# Substitutions in a nanobody against General transcription factor II-I repeat domain-containing protein 1

Target sequence: GSSGSSGLREQVQDLFNKKYGEALGIKYPVQVPYKRIKSNPGSVIIEGLPPGIPFRKPCTFGSQNLERILAVADKIKFTVTRPFQGLIPKPDESGPSSG

Starting nanobody, numbered sequentially along the chain: QVQLQESGGGLVQPGGSLRLSCTASESLSSIVAIGWYRQISGKERELVARIMLKKNTIDYSDSVKGRFTITRDNTKNTVYLQMNSLKRGDTAVYYCNALTVERRILEEIWGQGTQVTVSS

Predicted structure:
Amino acid sequence: GSSGSSGLREQVQDLFNKKYGEALGIKYPVQVPYKRIKSNPGSVIIEGLPPGIPFRKPCTFGSQNLERILAVADKIKFTVTRPFQGLIPKPDESGPSSG
Amino acid sequence: QVQLQESGGGLVQPGGSLRLSCTASESLSSIVAIGWYRQISGKERELVARIMLKKNTIDYSDSVKGRFTITRDNTKNTVYLQMNSLKRGDTAVYYCNALTVERRILEEIWGQGTQVTVSS
């Protein structure tokens, strides 16, 4: 739709959450754990993003990148490959692992 | 909210066996992943075995493959960790862990832990 950038961020957020749910075997959106994925590269593989666009929270993108992501929505796939770290935070996660 | 109740820990000789149980307070159908972590004294918790319940896949750490087996009983809302050929290095507190989704948020639930001690 012709939404402003906040609407585009919501659409990309919902898209990523849907793809993450699918990677867990779930038919509904699940909030993507961005901090955990950033701290554990390779624990969740994201394929199909446009060239030059890194995987990040949608709120960090401008409207041009958000539009490019939406244009390839059907190509985006999440895969949980190293479940030991990407989905299971360490028990003492209140510390400085945010990045 | 899901609660986890563990049992089955204890003292065993090297080469021996134990079976841990973890019973969820709700149906396993609401859980996306359930399994076991352990904390060896002086180390961080590490994954031992986990079932991804919606994908029906199982992951084991390399240190336990071939010796430990995780299974489930949906009618009892319980998972079991059969630990065979135990070694002194398996001495740890073993924690049941579940991942649930509530209101589209992945949440992590821990049991209180059960001690496994492998000693002659």
């Amino acid at each position: 739709g012709s939404s402003g950038s906040s609407g585009l961020r919501e659409q990309v957020q919902d898209l990523f959450n849907k793809k993450y749910g699918e990677a867990l075997g779930i038919k509904y959106p699940v909030q993507v754990p961005y901090k955990r994925i950033k701290s554990n590269p390779g624990s969740v593989i994201i394929e199909g993003l446009p060239p030059g666009i890194p995987f990040r929270k949608p709120c960090t993108f401008g409207s041009q990148n958000l539009e490019r992501i939406l244009a390839v929505a059907d190509k985006i796939k999440f895969t949980v490959t190293r479940p030991f770290q990407g989905l299971i935070p360490k028990p003492d996660e209140s510390g400085p692992s945010s990045g | 909210q899901v609660q986890l109740q563990e049992s089955g820990g204890g003292l065993v000789q090297p080469g021996g066996s134990l079976r841990l149980s973890c019973t969820a307070s709700e149906s396993l159908s609401s859980i996306v992943a359930i399994g076991w972590y352990r904390q060896i004294s002086g180390k961080e918790r590490e994954l031992v075995a986990r079932i991804m319940l919606k994908k029906n896949t199982i992951d084991y750490s390399d240190s336990v493959k071939g010796r430990f087996t995780i299974t489930r009983d949906n009618t009892k809302n319980t998972v079991y960790l059969q630990m065979n050929s135990l070694k002194r290095g398996d001495t740890a507190v073993y924690y049941c862990n579940a991942l649930t989704v509530e209101r589209r948020i992945l949440e992590e639930i821990w049991g209180q832990g059960t001690q496994v001690t492998v000693s002659s």

All structures here are modeled, and every effect on binding is a prediction rather than a measurement.

1. E108F replaces a CDR3 glutamate that only grazes target I88 and P89. Predicted binding by the mutant resembles that of the parent sequence, at this point the starting nanobody. The ring packs against target L87, I88 and P89, but the added nonpolar contact brings no evident benefit, and E108 stays.

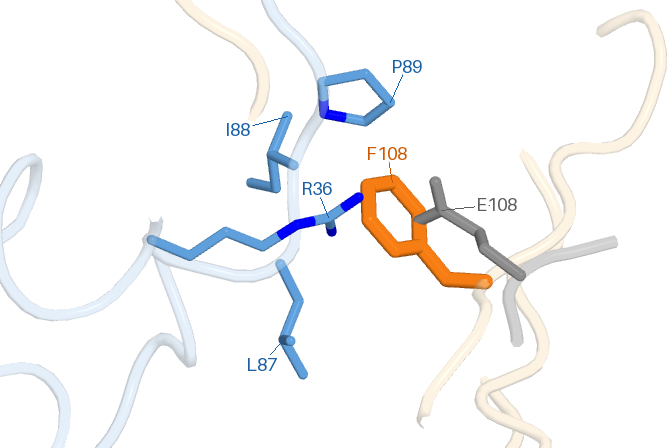
E108F near target R36, L87, I88 and P89, with the old side chain in gray, the new one in orange and target residues in blue. Here and below, any dashes link polar atoms that lie close in one sampled model; the discussion ignores those that don't recur across predictions.

2. L106Y changes a CDR3 leucine that lightly touches target Y20, L24, V30 and L87. In the model, this substitution seems unfavorable to binding. The mutant has no reliable pose, so its contacts cannot be interpreted. Tyrosine may be too bulky or too polar for this largely hydrophobic spot, and L106 stays.

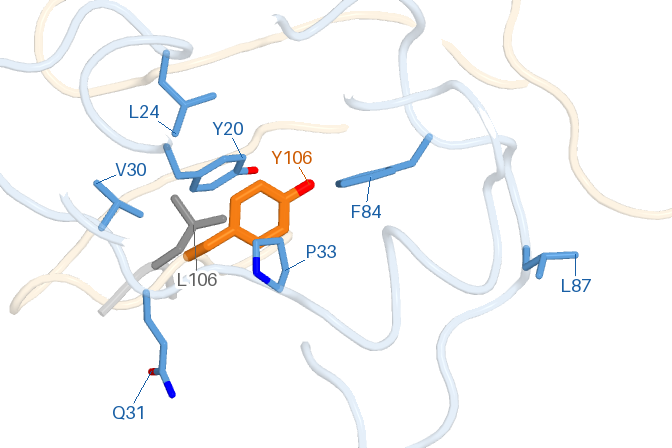
L106Y with target Y20, L24, V30, F84 and L87.

3. L99E puts a negative charge in CDR3, where the leucine packs against target L87. The L99E form of the binder is predicted to grip the target more tightly, and it becomes the parent sequence. E99 itself only brushes target R36 and F84, but the pose shifts: binder L47 now packs on target P83, binder M52 meets target V80, and binder E108 forms a salt bridge with target R36. The gain probably comes from this new seating more than from any direct contact of the glutamate.

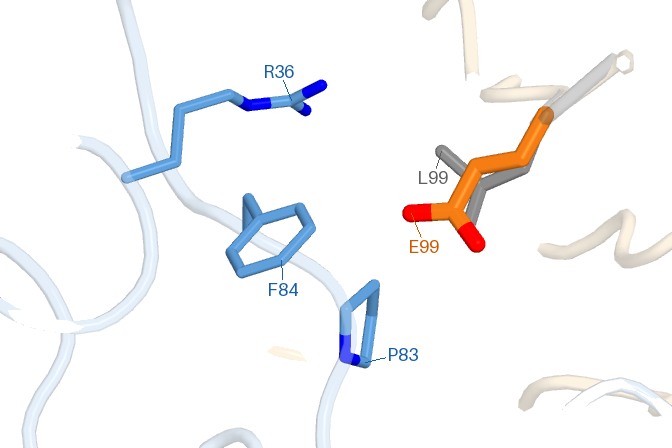
L99E with target R36, P83 and F84, the old binder laid onto the new pose.

4. K55L changes a CDR2 lysine that lies against target L24 and G25, where a helix gives way to a loop. With K55L, the binder is expected to grip the target about the same. Leucine keeps both contacts, while framework R45 and W110 pick up target I88 and P89, respectively. The lysine probably contributes through its hydrocarbon stem, which leucine can mimic. K55 stays.

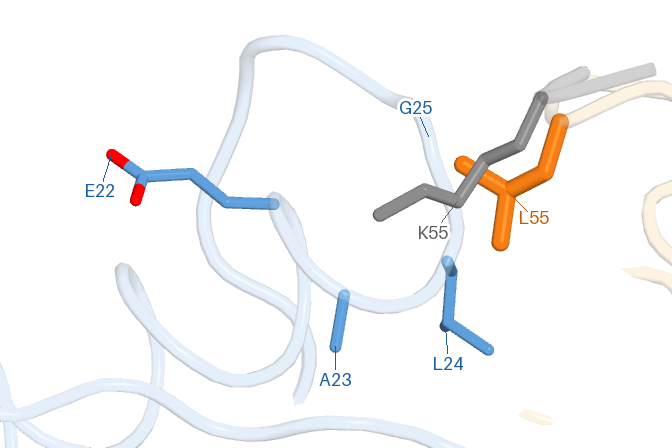
K55L with target E22, A23, L24 and G25.

5. E108D shortens the binder side chain that pairs with target R36. Engineered into the parent sequence, the substitution preserves predicted binding. Aspartate still makes the salt bridge, so the pairing appears to tolerate a shorter reach. E108 stays.

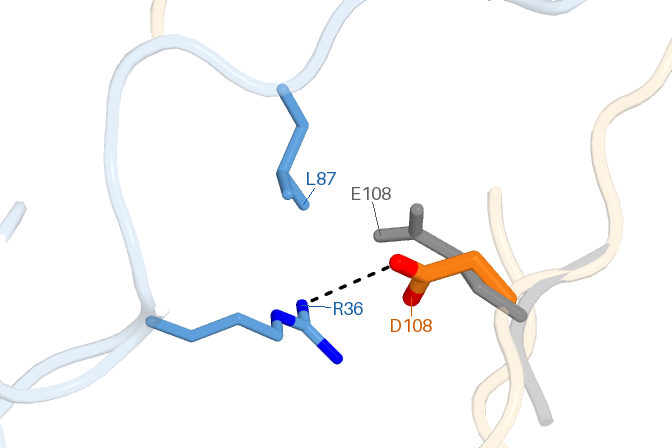
E108D with target R36 and L87, the old binder laid onto the new pose.

6. R50D reverses the charge of a CDR2 residue that packs against target P83. By the model's reckoning, the mutant is as good a binder as the parent sequence. The pose shifts toward target R82, which forms salt bridges with binder D50 and E99 and a hydrogen bond with binder N97. Meanwhile, binder L47 leaves target P83, and binder E108 loses its bridge to target R36. Gains and losses plausibly cancel, and R50 stays.

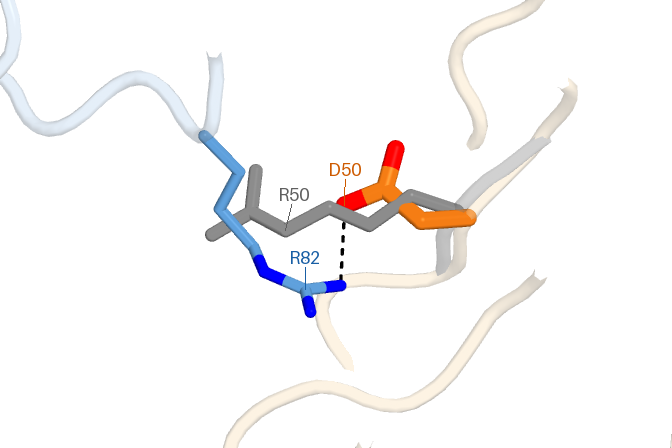
R50D with target R82, the old binder laid onto the new pose.

7. R50M swaps the same arginine, resting on target P83, for a flexible, uncharged side chain. Computed binding by the mutant is similar to that of the parent sequence. Methionine packs on target R82 and P83, and framework Y37 hydrogen-bonds to the backbone of target F84, but the bridge from binder E108 to target R36 is lost. Removing the positive charge is apparently not enough to help, and the substitution is not carried forward.

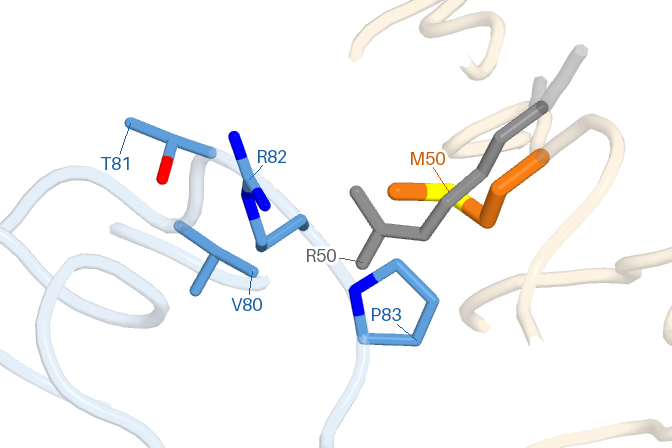
R50M with target V80, T81, R82 and P83.

8. E108P removes the binder's salt-bridge partner for target R36 and constrains the CDR3 backbone. The substitution seems inconsequential for predicted binding. Proline makes no persistent contact with the target, which suggests that the bridge contributes little overall. Exposed charges often behave this way, since water solvates them well when they are apart. E108 stays.

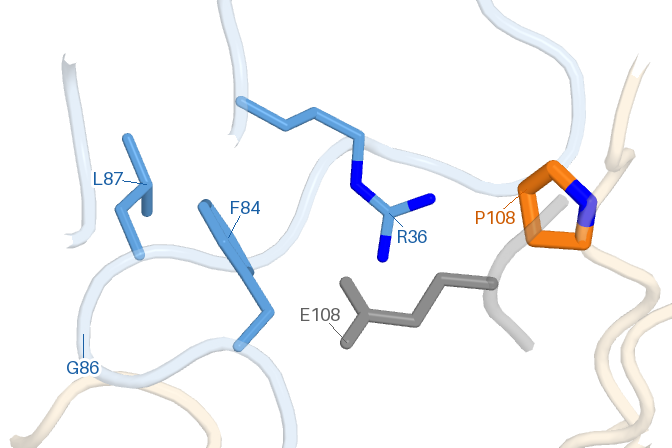
E108P with target R36, F84, G86 and L87.

9. R50Y places an aromatic ring where the binder's arginine meets target P83. The R50Y form is predicted to grip the target more tightly, and it joins L99E in the parent sequence. Tyrosine packs on the same proline, so the contacts alone do not explain the gain. Aromatic faces pair well with proline rings, which could account for an improvement that neither aspartate nor methionine provides.

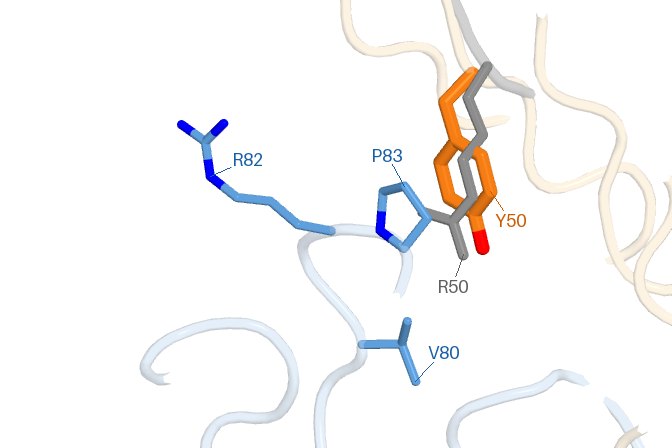
R50Y with target V80, R82 and P83, the old binder laid onto the new pose.

10. L106M changes the CDR3 leucine, which in the current pose packs against target F84. With L106M, the binder grips the target worse in the model. Methionine packs on target L24 instead. Since both side chains are hydrophobic, the loss probably reflects shape or methionine's greater flexibility. L106 stays.

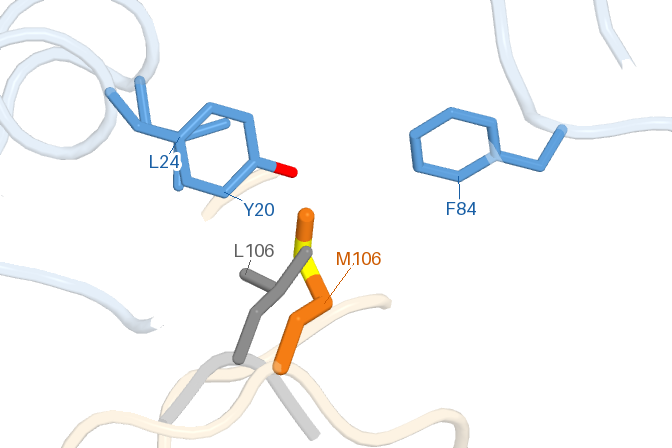
L106M with target Y20, L24 and F84.

11. A33S adds a hydroxyl to a CDR1 residue that has no steady contact with the target. Introduced into the parent sequence, it leaves predicted binding about where it was. Serine also stays clear of the target, so the hydroxyl presumably has little to offer the interface. A33 stays.

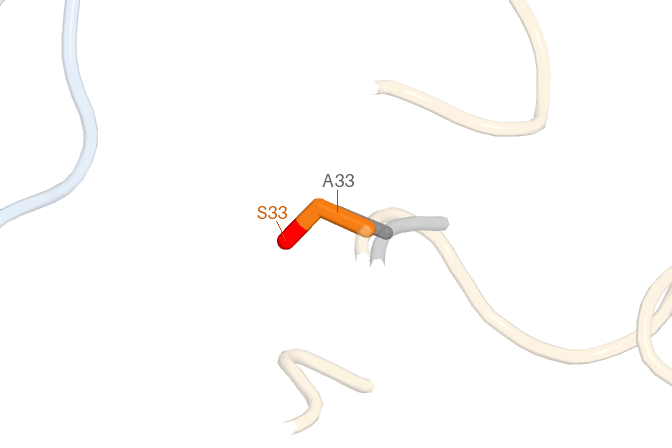
A33S, with no target residue close enough to be drawn.

12. L106F puts a phenyl ring in place of the binder leucine that rests on target F84. By the model's reckoning, the mutant is a far weaker binder than the parent sequence. The ring packs on target R36 and F84, but binder K54 loses target I26, and binder I105 loses target Q31. The larger side chain likely disturbs the fit of its neighbors, a cost that spreads to CDR2. L106 stays.

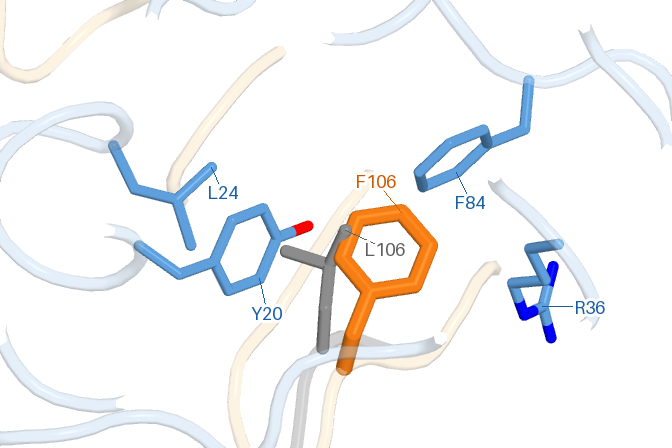
L106F with target Y20, L24, R36 and F84.

13. K55L returns, now in a parent sequence carrying Y50, with the lysine still against target L24 and G25. Predicted binding by the mutant resembles that of the parent. Leucine makes the same contacts, again suggesting that this site has no need for a positive charge. K55 stays.

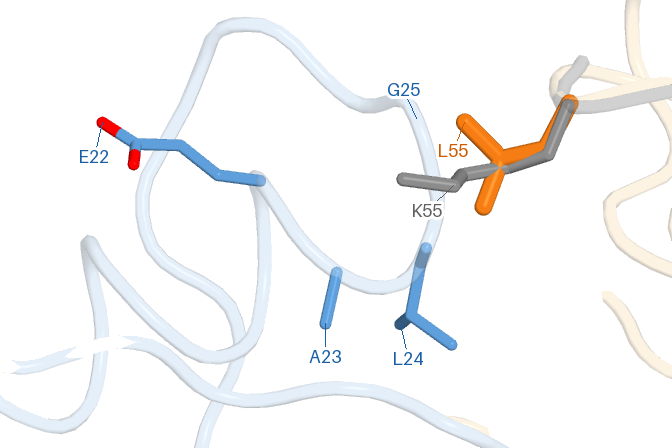
K55L in the Y50 background, with target E22, A23, L24 and G25.

14. D59L replaces a CDR2 aspartate that only skims target T81. The substitution appears favorable to modeled binding, and it enters the parent sequence alongside L99E and R50Y. Leucine packs against target R82, and binder K55 gains a contact with target A23. Although an acid might seem the natural neighbor for arginine, D59 was not paired with it. Leucine probably benefits from lying along the nonpolar part of that long side chain.

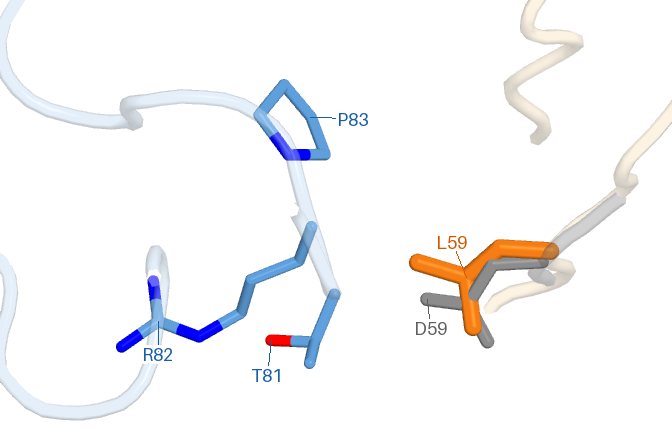
D59L with target T81, R82 and P83.

15. L106I moves the branch point of the CDR3 leucine, which now makes light contact with target Y20, L24, V30, R36 and F84. The L106I form is expected to grip the target less tightly. Isoleucine packs on target L24, as methionine does. A loss with a side chain of the same size points to shape as the likely constraint, and L106 stays.

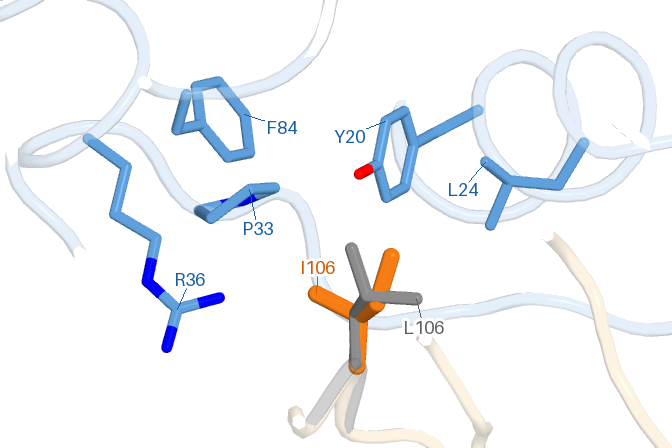
L106I with target Y20, L24, P33, R36 and F84.

16. E99I restores a hydrophobic side chain at a CDR3 position whose glutamate just grazes target P83. With E99I, the binder is predicted to grip the target far worse. The pose shifts, with isoleucine packing on target F84 and binder L106 on target Y20 and V30. In exchange, binder L47, K54 and K55 lose target P83, I26 and A23, respectively. Both leucine and isoleucine thus fare worse than glutamate here, perhaps because their own packing draws the binder into a poorer orientation. E99 stays.

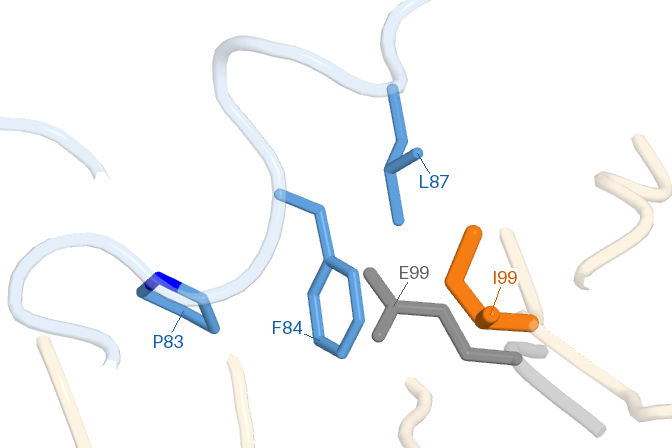
E99I with target P83, F84 and L87.

17. V101I enlarges a CDR3 valine that sits against target I26, Y28 and V30. Built into the parent sequence, the substitution preserves computed binding. Isoleucine touches the same loop residues, so the patch seems to accommodate the extra carbon without rewarding it. V101 stays.

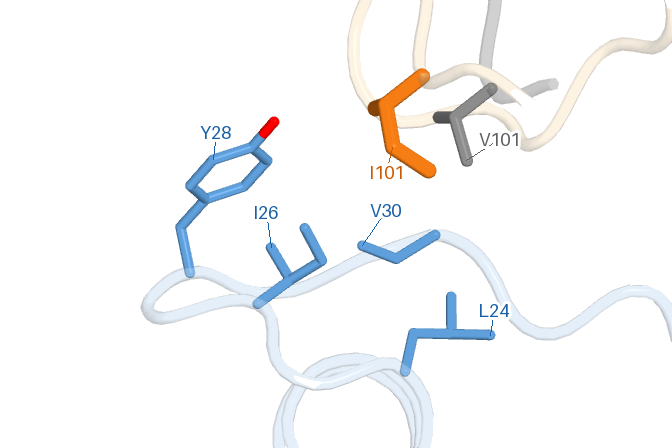
V101I with target L24, I26, Y28 and V30.

18. L59A trims the CDR2 leucine that packs against target R82. The model makes this mutant a weaker binder than the parent sequence. Alanine only brushes target T81, and a new contact between binder Y50 and target R82 does not make up the difference. This suggests that the benefit of D59L depends on leucine's reach and packing, beyond simply removing a charge. L59 stays.

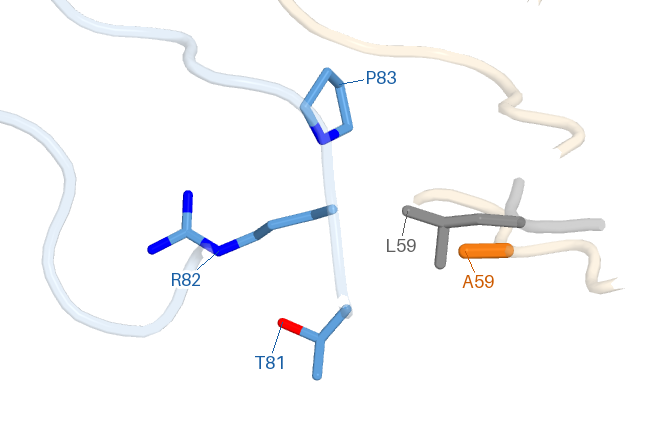
L59A with target T81, R82 and P83.

19. E108F is revisited, with the binder's glutamate now bridging to target R36 and packing on target L87. Predicted binding by the mutant is close to that of the parent sequence. The ring packs on target R36, F84 and L87, exchanging the salt bridge for nonpolar contact with no clear net effect. E108 stays.

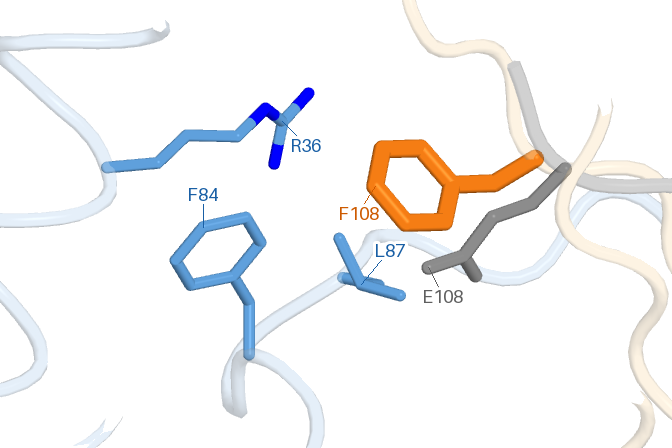
E108F with target R36, F84 and L87.

The best design carries L99E, R50Y and D59L. It has a confidently modeled interface and is predicted to bind far better than the starting nanobody.

Final sequence: QVQLQESGGGLVQPGGSLRLSCTASESLSSIVAIGWYRQISGKERELVAYIMLKKNTILYSDSVKGRFTITRDNTKNTVYLQMNSLKRGDTAVYYCNAETVERRILEEIWGQGTQVTVSS

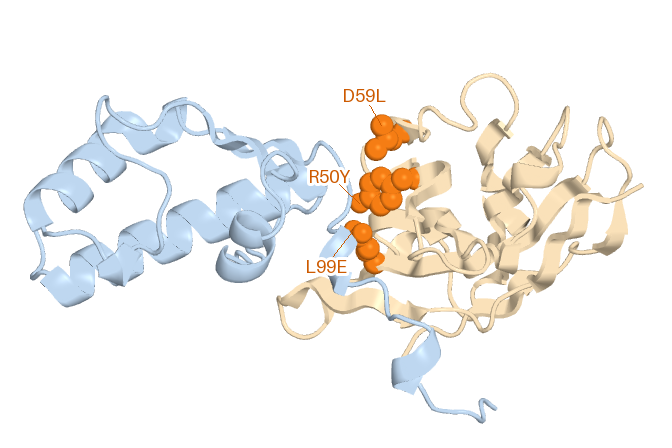
The final complex, with the target in pale blue, the binder in pale orange and side chains that differ from the start as orange spheres.

The predictions favor a binder that covers the target's R82–P83 loop with well-shaped, uncharged side chains: tyrosine at binder position 50 and framework L47 against P83, and leucine at binder position 59 against R82. They also favor glutamate at binder position 99, apparently for the pose it supports, although it makes little contact itself. At binder position 106, leucine outperforms every alternative tried.

The other main contact area runs from target A23 to Q31. Binder V101 meets target I26, Y28 and V30, where isoleucine serves equally well in the model, and binder position 55 accepts lysine or leucine against target L24 and G25. Binder V32, M52, K54, R104 and I105 also contact this stretch, while framework R45 and W110 pack on target P89 and framework E44 pairs with target K90. None of these is substituted, so their individual contributions remain unknown.

On these predictions, the things to avoid in the binder are aromatic or differently shaped side chains at 106, leucine or isoleucine at 99, and short side chains at 59. Positions 33 and 108 show little promise among the substitutions tried. An added contact or salt bridge is a poor guide by itself, because this target appears to reward side chains that fit while keeping both contact areas seated.